Our target is a BrnT family toxin from a Deltaproteobacteria bacterium: MRFRELEAEWDDDNIEHIARHGVTPEEVEEIVYEDCYPSWIVRGRRRGIKETRWTVFGQTCAGRYLIAVIAPYTQRGVWRAVTARDMEHHTRRRYQQWRRS

We start from this 90-residue minibinder: LLAELKVRFDLAALASDNPEIGLANMAAQAADEYARREGNLSPRTLWRIFIELLEELREAYDRWEEEQEAAGRIEGMTDSEKVRAFARSL

Let's look at the site. The target's strands present a hydrophobic patch that includes W40, V42, F57, I67 and V69. Beside it are an arginine-rich loop, G44 to R47, and a helix carrying H90, T91, R93 and R94. The binder covers this surface with two helices and a loop. Every structure here is computed, and so is every binding outcome; nothing has been measured.

Each step makes one mutation in the best binder so far, which we'll call the baseline.

## Step 1: Leucine at 24

Relative to the starting design, A to L at position 24 is predicted to bind worse. The binder's A24 sits on its first helix, against target F57. Leucine keeps that contact and also reaches target I67 and T91. Touching more of the target brings no benefit, perhaps because the space is too tight for a larger side chain. We keep alanine.

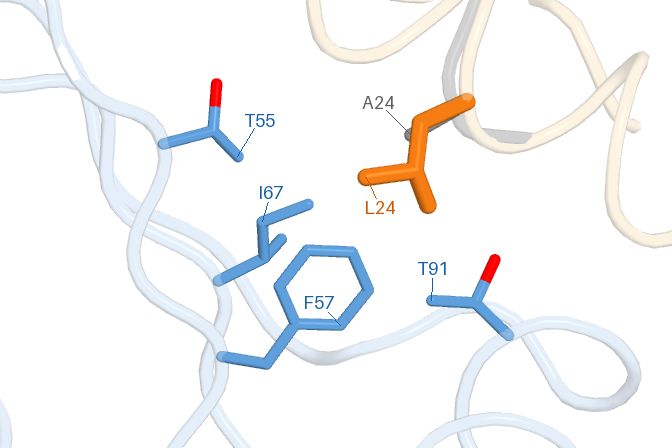
A to L at position 24, with the old side chain gray, the new one orange, and target T55, F57, I67 and T91 blue. In every panel, a dashed line is a polar contact in that particular model; the description keeps to bonds found in a majority of the models.

## Step 2: Methionine at 24

Changing A to M at position 24 is expected to weaken binding. Methionine, unbranched and more flexible than leucine, reaches target V42, T55 and I67 as well as F57. Meanwhile the binder's own F50 loses contact with target F57. Crowding is again a reasonable inference, and alanine stays.

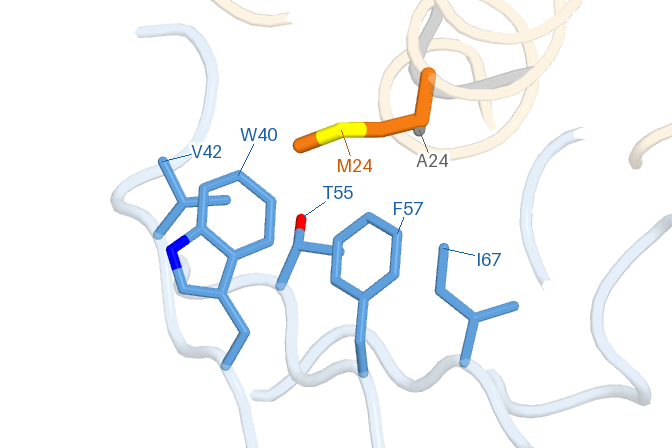
A to M at position 24, with target W40, V42, T55, F57 and I67.

## Step 3: Aspartate at 20

Introduced into this binder, E to D at position 20 improves predicted binding. Near the start of the first helix, glutamate rests against target G44 and V69. Aspartate has the same charge and is one carbon shorter. It keeps G44, leaves V69, and settles against target R45, hydrogen bonding to its backbone. The shorter acid seems better placed for this positively charged loop, and D20 joins the baseline.

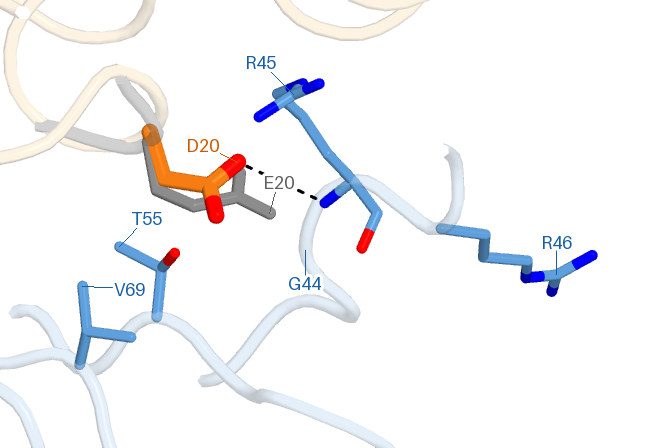
E to D at position 20, with target G44, R45, R46, T55 and V69.

## Step 4: Tryptophan at 58

Against that new baseline, R to W at position 58 ranks lower for predicted binding. We're now on the second helix, where arginine lies along target G44 and R45 and hydrogen bonds to the backbone of R43. Tryptophan spreads across target V42 through R45 but gives up that bond. The binder's D20 also trades its backbone hydrogen bond for a salt bridge with target R45. The double ring may be too bulky here, and we leave it behind.

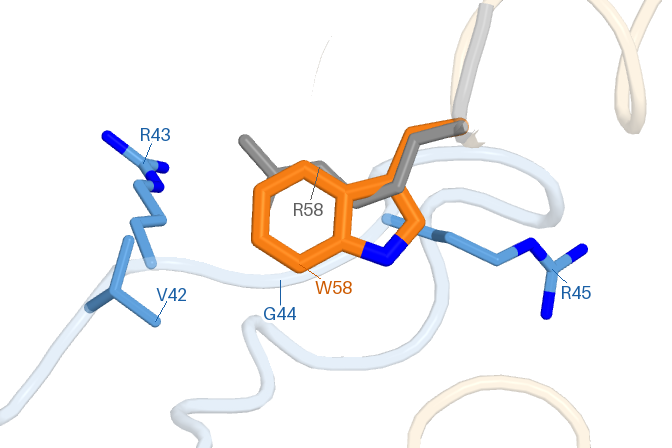
R to W at position 58, with target V42, R43, G44 and R45.

## Step 5: Lysine at 61

Compared with the baseline, Y to K at position 61 is predicted to bind less well. This second-helix tyrosine leans on target R45, whereas lysine finds no lasting partner. The binder's D20 also loses its hold on target G44 and R45. Replacing a ring with a positive charge beside an arginine plausibly costs packing and adds repulsion. Tyrosine stays.

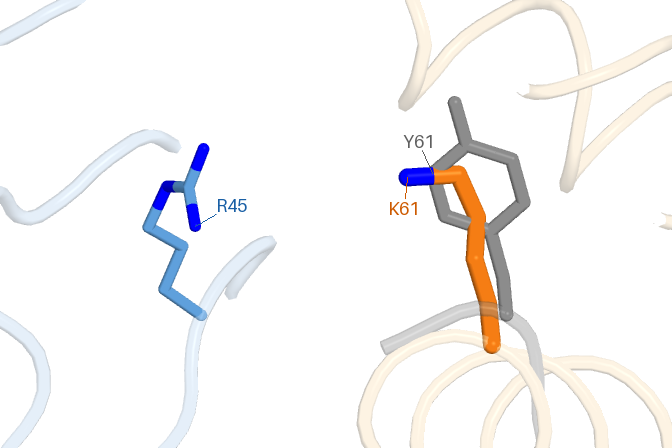
Y to K at position 61, with target R45.

## Step 6: Leucine at 24, alongside D20

Changing A to L at position 24, now with D20 present, is expected to make binding much weaker. As before, leucine adds target I67 and T91 to alanine's contact with F57. Binder A15 and E59 gain polar contacts, but D20 comes away from the target loop. Extra bulk at one position may shift how the whole helix sits. We again keep alanine.

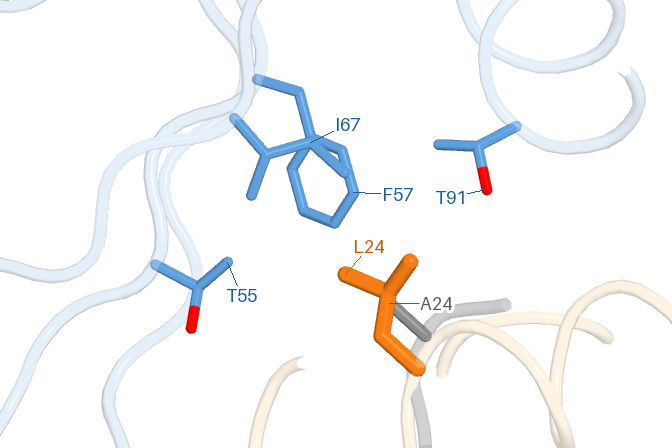
A to L at position 24, with target T55, F57, I67 and T91.

## Step 7: Lysine at 32

In this binder, D to K at position 32 severely impairs predicted binding. Further along the first helix, aspartate hydrogen bonds to target H90 and forms salt bridges with R93 and R94. Lysine still touches H90 but loses all those polar interactions, and binder D20 lets go of the loop too. The likely cause is a positive charge facing the target's arginines, which new contacts elsewhere fail to offset. D32 stays.

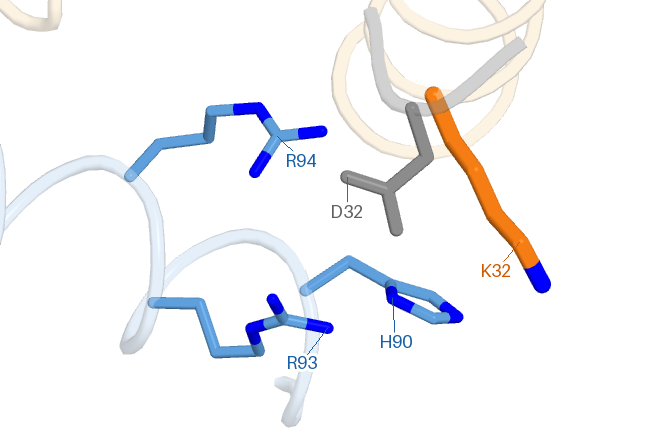
D to K at position 32, with target H90, R93 and R94.

## Step 8: Phenylalanine at 58

Set against the baseline, R to F at position 58 ranks higher for predicted binding. Phenylalanine gives up arginine's backbone hydrogen bond and lies against target R43, G44 and R45, while binder D20 switches to a salt bridge with R45.

Notice that tryptophan also removes the positive charge and brings that salt bridge, so neither alone explains the gain. The smaller ring may simply fit the loop better. We carry F58 forward with D20.

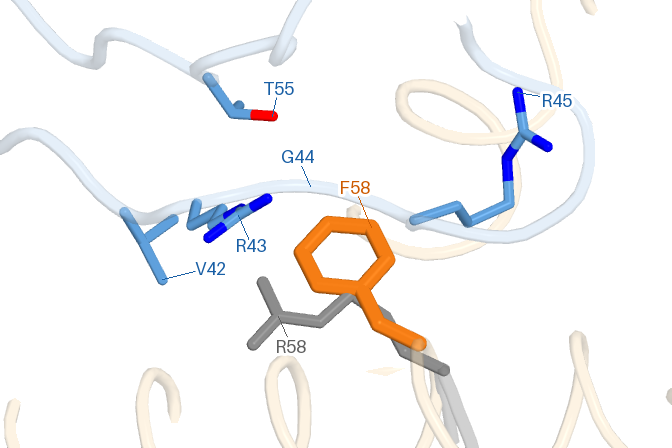
R to F at position 58, with target V42, R43, G44, R45 and T55.

## Step 9: Aspartate at 18

Relative to this updated baseline, N to D at position 18 is predicted to bind about the same. In the loop before the binder's first helix, asparagine touches target T83. Aspartate instead forms salt bridges with target R45 and R53. Their benefit may be cancelled by the lost packing and the cost of drawing charges out of water. We keep asparagine.

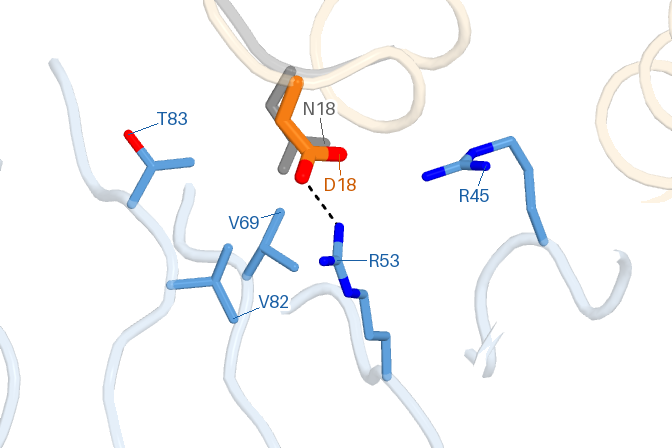
N to D at position 18, with target R45, R53, V69, V82 and T83.

## Step 10: Tyrosine at 23

Changing L to Y at position 23 is expected to weaken binding greatly. At this first-helix position, both side chains rest on target R45, and elsewhere binder D17 gains a hydrogen bond to target H21. These contacts don't explain so large a loss. Leucine stays.

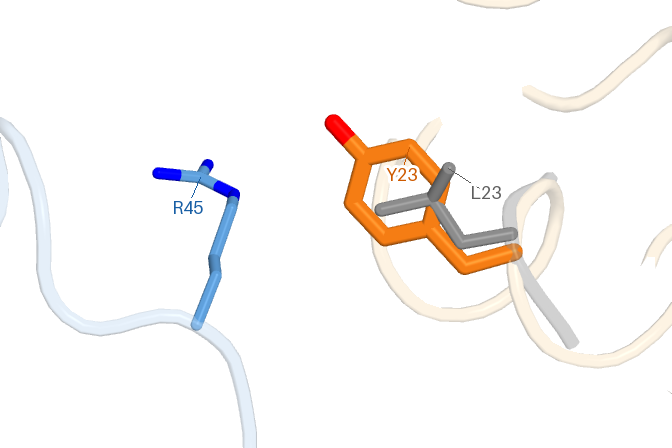
L to Y at position 23, with target R45.

## Step 11: Aspartate at 66

Introduced into the baseline, E to D at position 66 has essentially no effect on predicted binding. Glutamate, on the second helix, touches target R47, and aspartate adds a salt bridge to that contact. Binder E65 and E69 already pair with this arginine, so another acid may have little to offer. We keep glutamate.

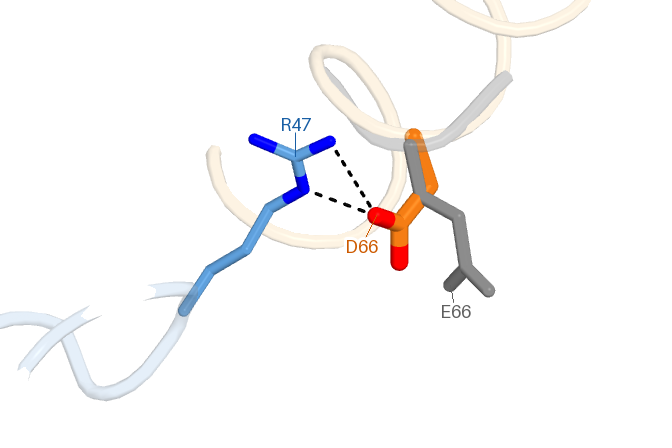
E to D at position 66, with target R47.

## Step 12: Valine at 21

Beside the baseline, I to V at position 21 ranks about equally for predicted binding. Isoleucine reaches from the first helix to target I67, V69 and T83. Valine, one carbon smaller, retains only I67. A branched hydrophobic residue against I67 may be enough, but with no gain, isoleucine stays.

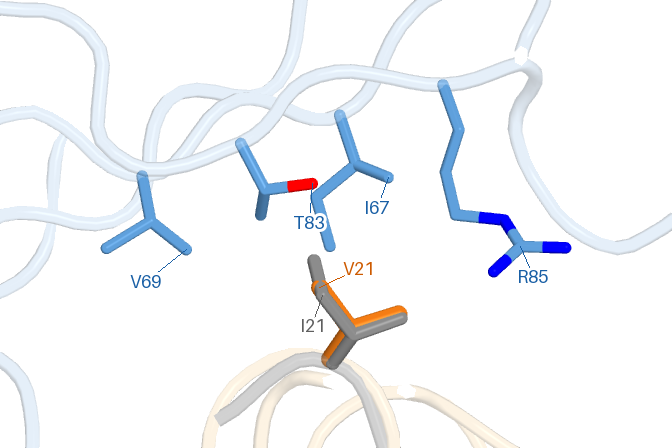
I to V at position 21, with target I67, V69, T83 and R85.

## Step 13: Tyrosine at 58

Compared with the baseline, F to Y at position 58 is predicted to bind about as well. Both rings lie against target R43, G44 and R45, and tyrosine's hydroxyl adds a hydrogen bond to target T55. That bond may only replace one to water, which would leave the fit of the single ring as what matters. We keep phenylalanine.

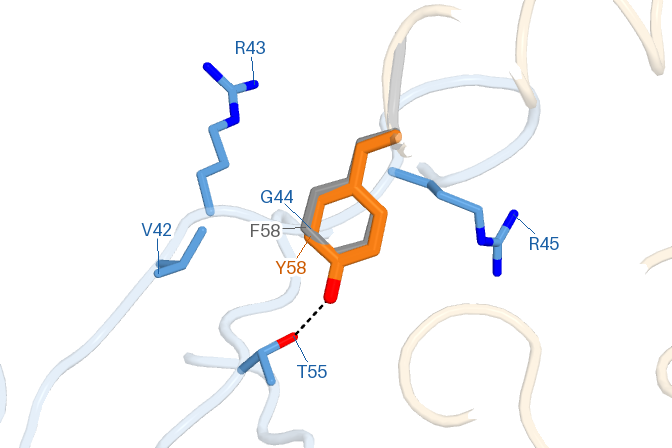
F to Y at position 58, with target V42, R43, G44, R45 and T55.

## Step 14: Proline at 55

Changing E to P at position 55 is expected to make binding far weaker. Glutamate touches target V42, while proline makes no persistent contact. Other contacts rearrange too, with binder W47 losing target F57 and Y95. Proline lacks the backbone hydrogen that a helix needs, so in the middle of the second helix it probably distorts the binding face. Glutamate stays.

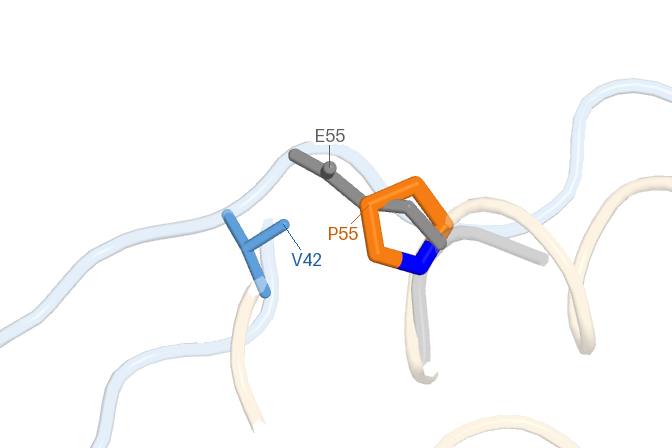
E to P at position 55, with target V42.

## Step 15: Isoleucine at 48

In this binder, R to I at position 48 leaves predicted binding about where it is. Both side chains sit on the second helix against target W40. That suggests arginine contributes through its hydrocarbon stem, a job isoleucine can also do. The baseline keeps arginine.

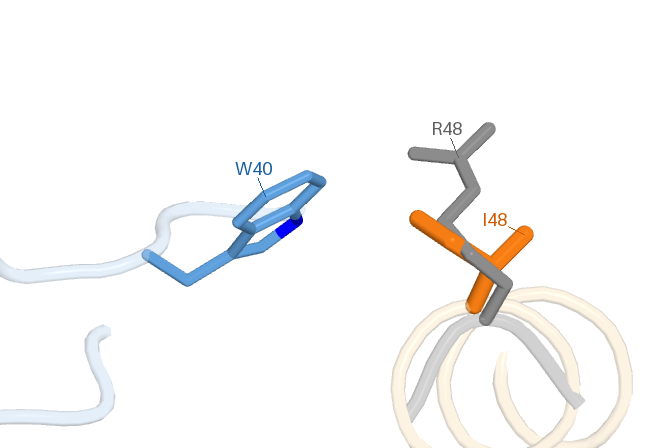
R to I at position 48, with target W40.

## Step 16: Serine at 20

Against the baseline, D to S at position 20 ranks lower for predicted binding. Aspartate lies against target R45 and forms a salt bridge with it, whereas small, neutral serine only grazes R45, T55 and V69. Binder D17 gains a salt bridge with target R85, but binder E55 and E66 lose their contacts. Together with the earlier glutamate comparison, this suggests that both charge and length matter here. D20 stays.

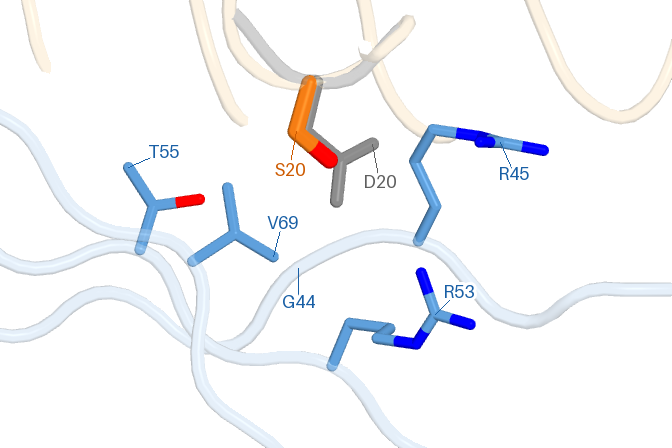
D to S at position 20, with target G44, R45, R53, T55 and V69.

## The resulting design

The best design overall carries E to D at position 20 and R to F at position 58. It is predicted to bind far better than the start, and its interface is modelled with confidence.

Here is its sequence: LLAELKVRFDLAALASDNPDIGLANMAAQAADEYARREGNLSPRTLWRIFIELLEELFEAYDRWEEEQEAAGRIEGMTDSEKVRAFARSL

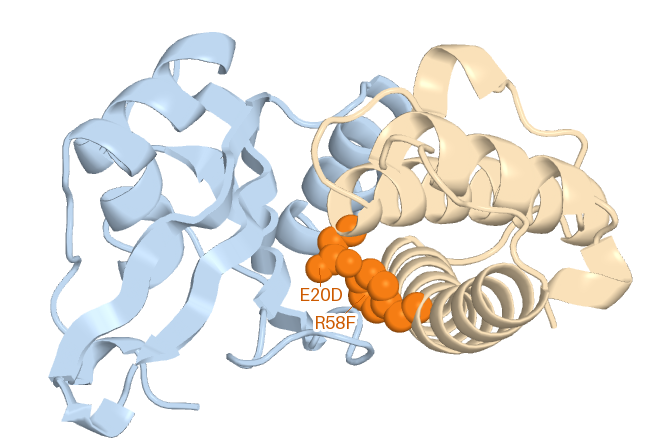
The whole final complex, with the target pale blue, the binder pale orange, and the changed side chains D20 and F58 as orange spheres.

So what does this target want from a binder? At its arginine-rich loop, the predictions favor a short acid at binder position 20 and a single aromatic ring, phenylalanine or tyrosine, at 58. They also favor keeping binder L23 and Y61 against target R45, and the acidic D32 facing target R93 and R94.

Over the hydrophobic strands, they favor a small alanine at binder position 24 and accept isoleucine or valine at 21. Binder W47, F50, I51 and L54 supply further modelled packing, though no step tests them. Extra polar contacts from positions 18, 58 and 66 bring no clear predicted gain.

Finally, the predictions steer us away from bulk at binder position 24, tyrosine at 23, tryptophan at 58, serine at 20, lysine at 32 or 61, and proline in the middle of the second helix.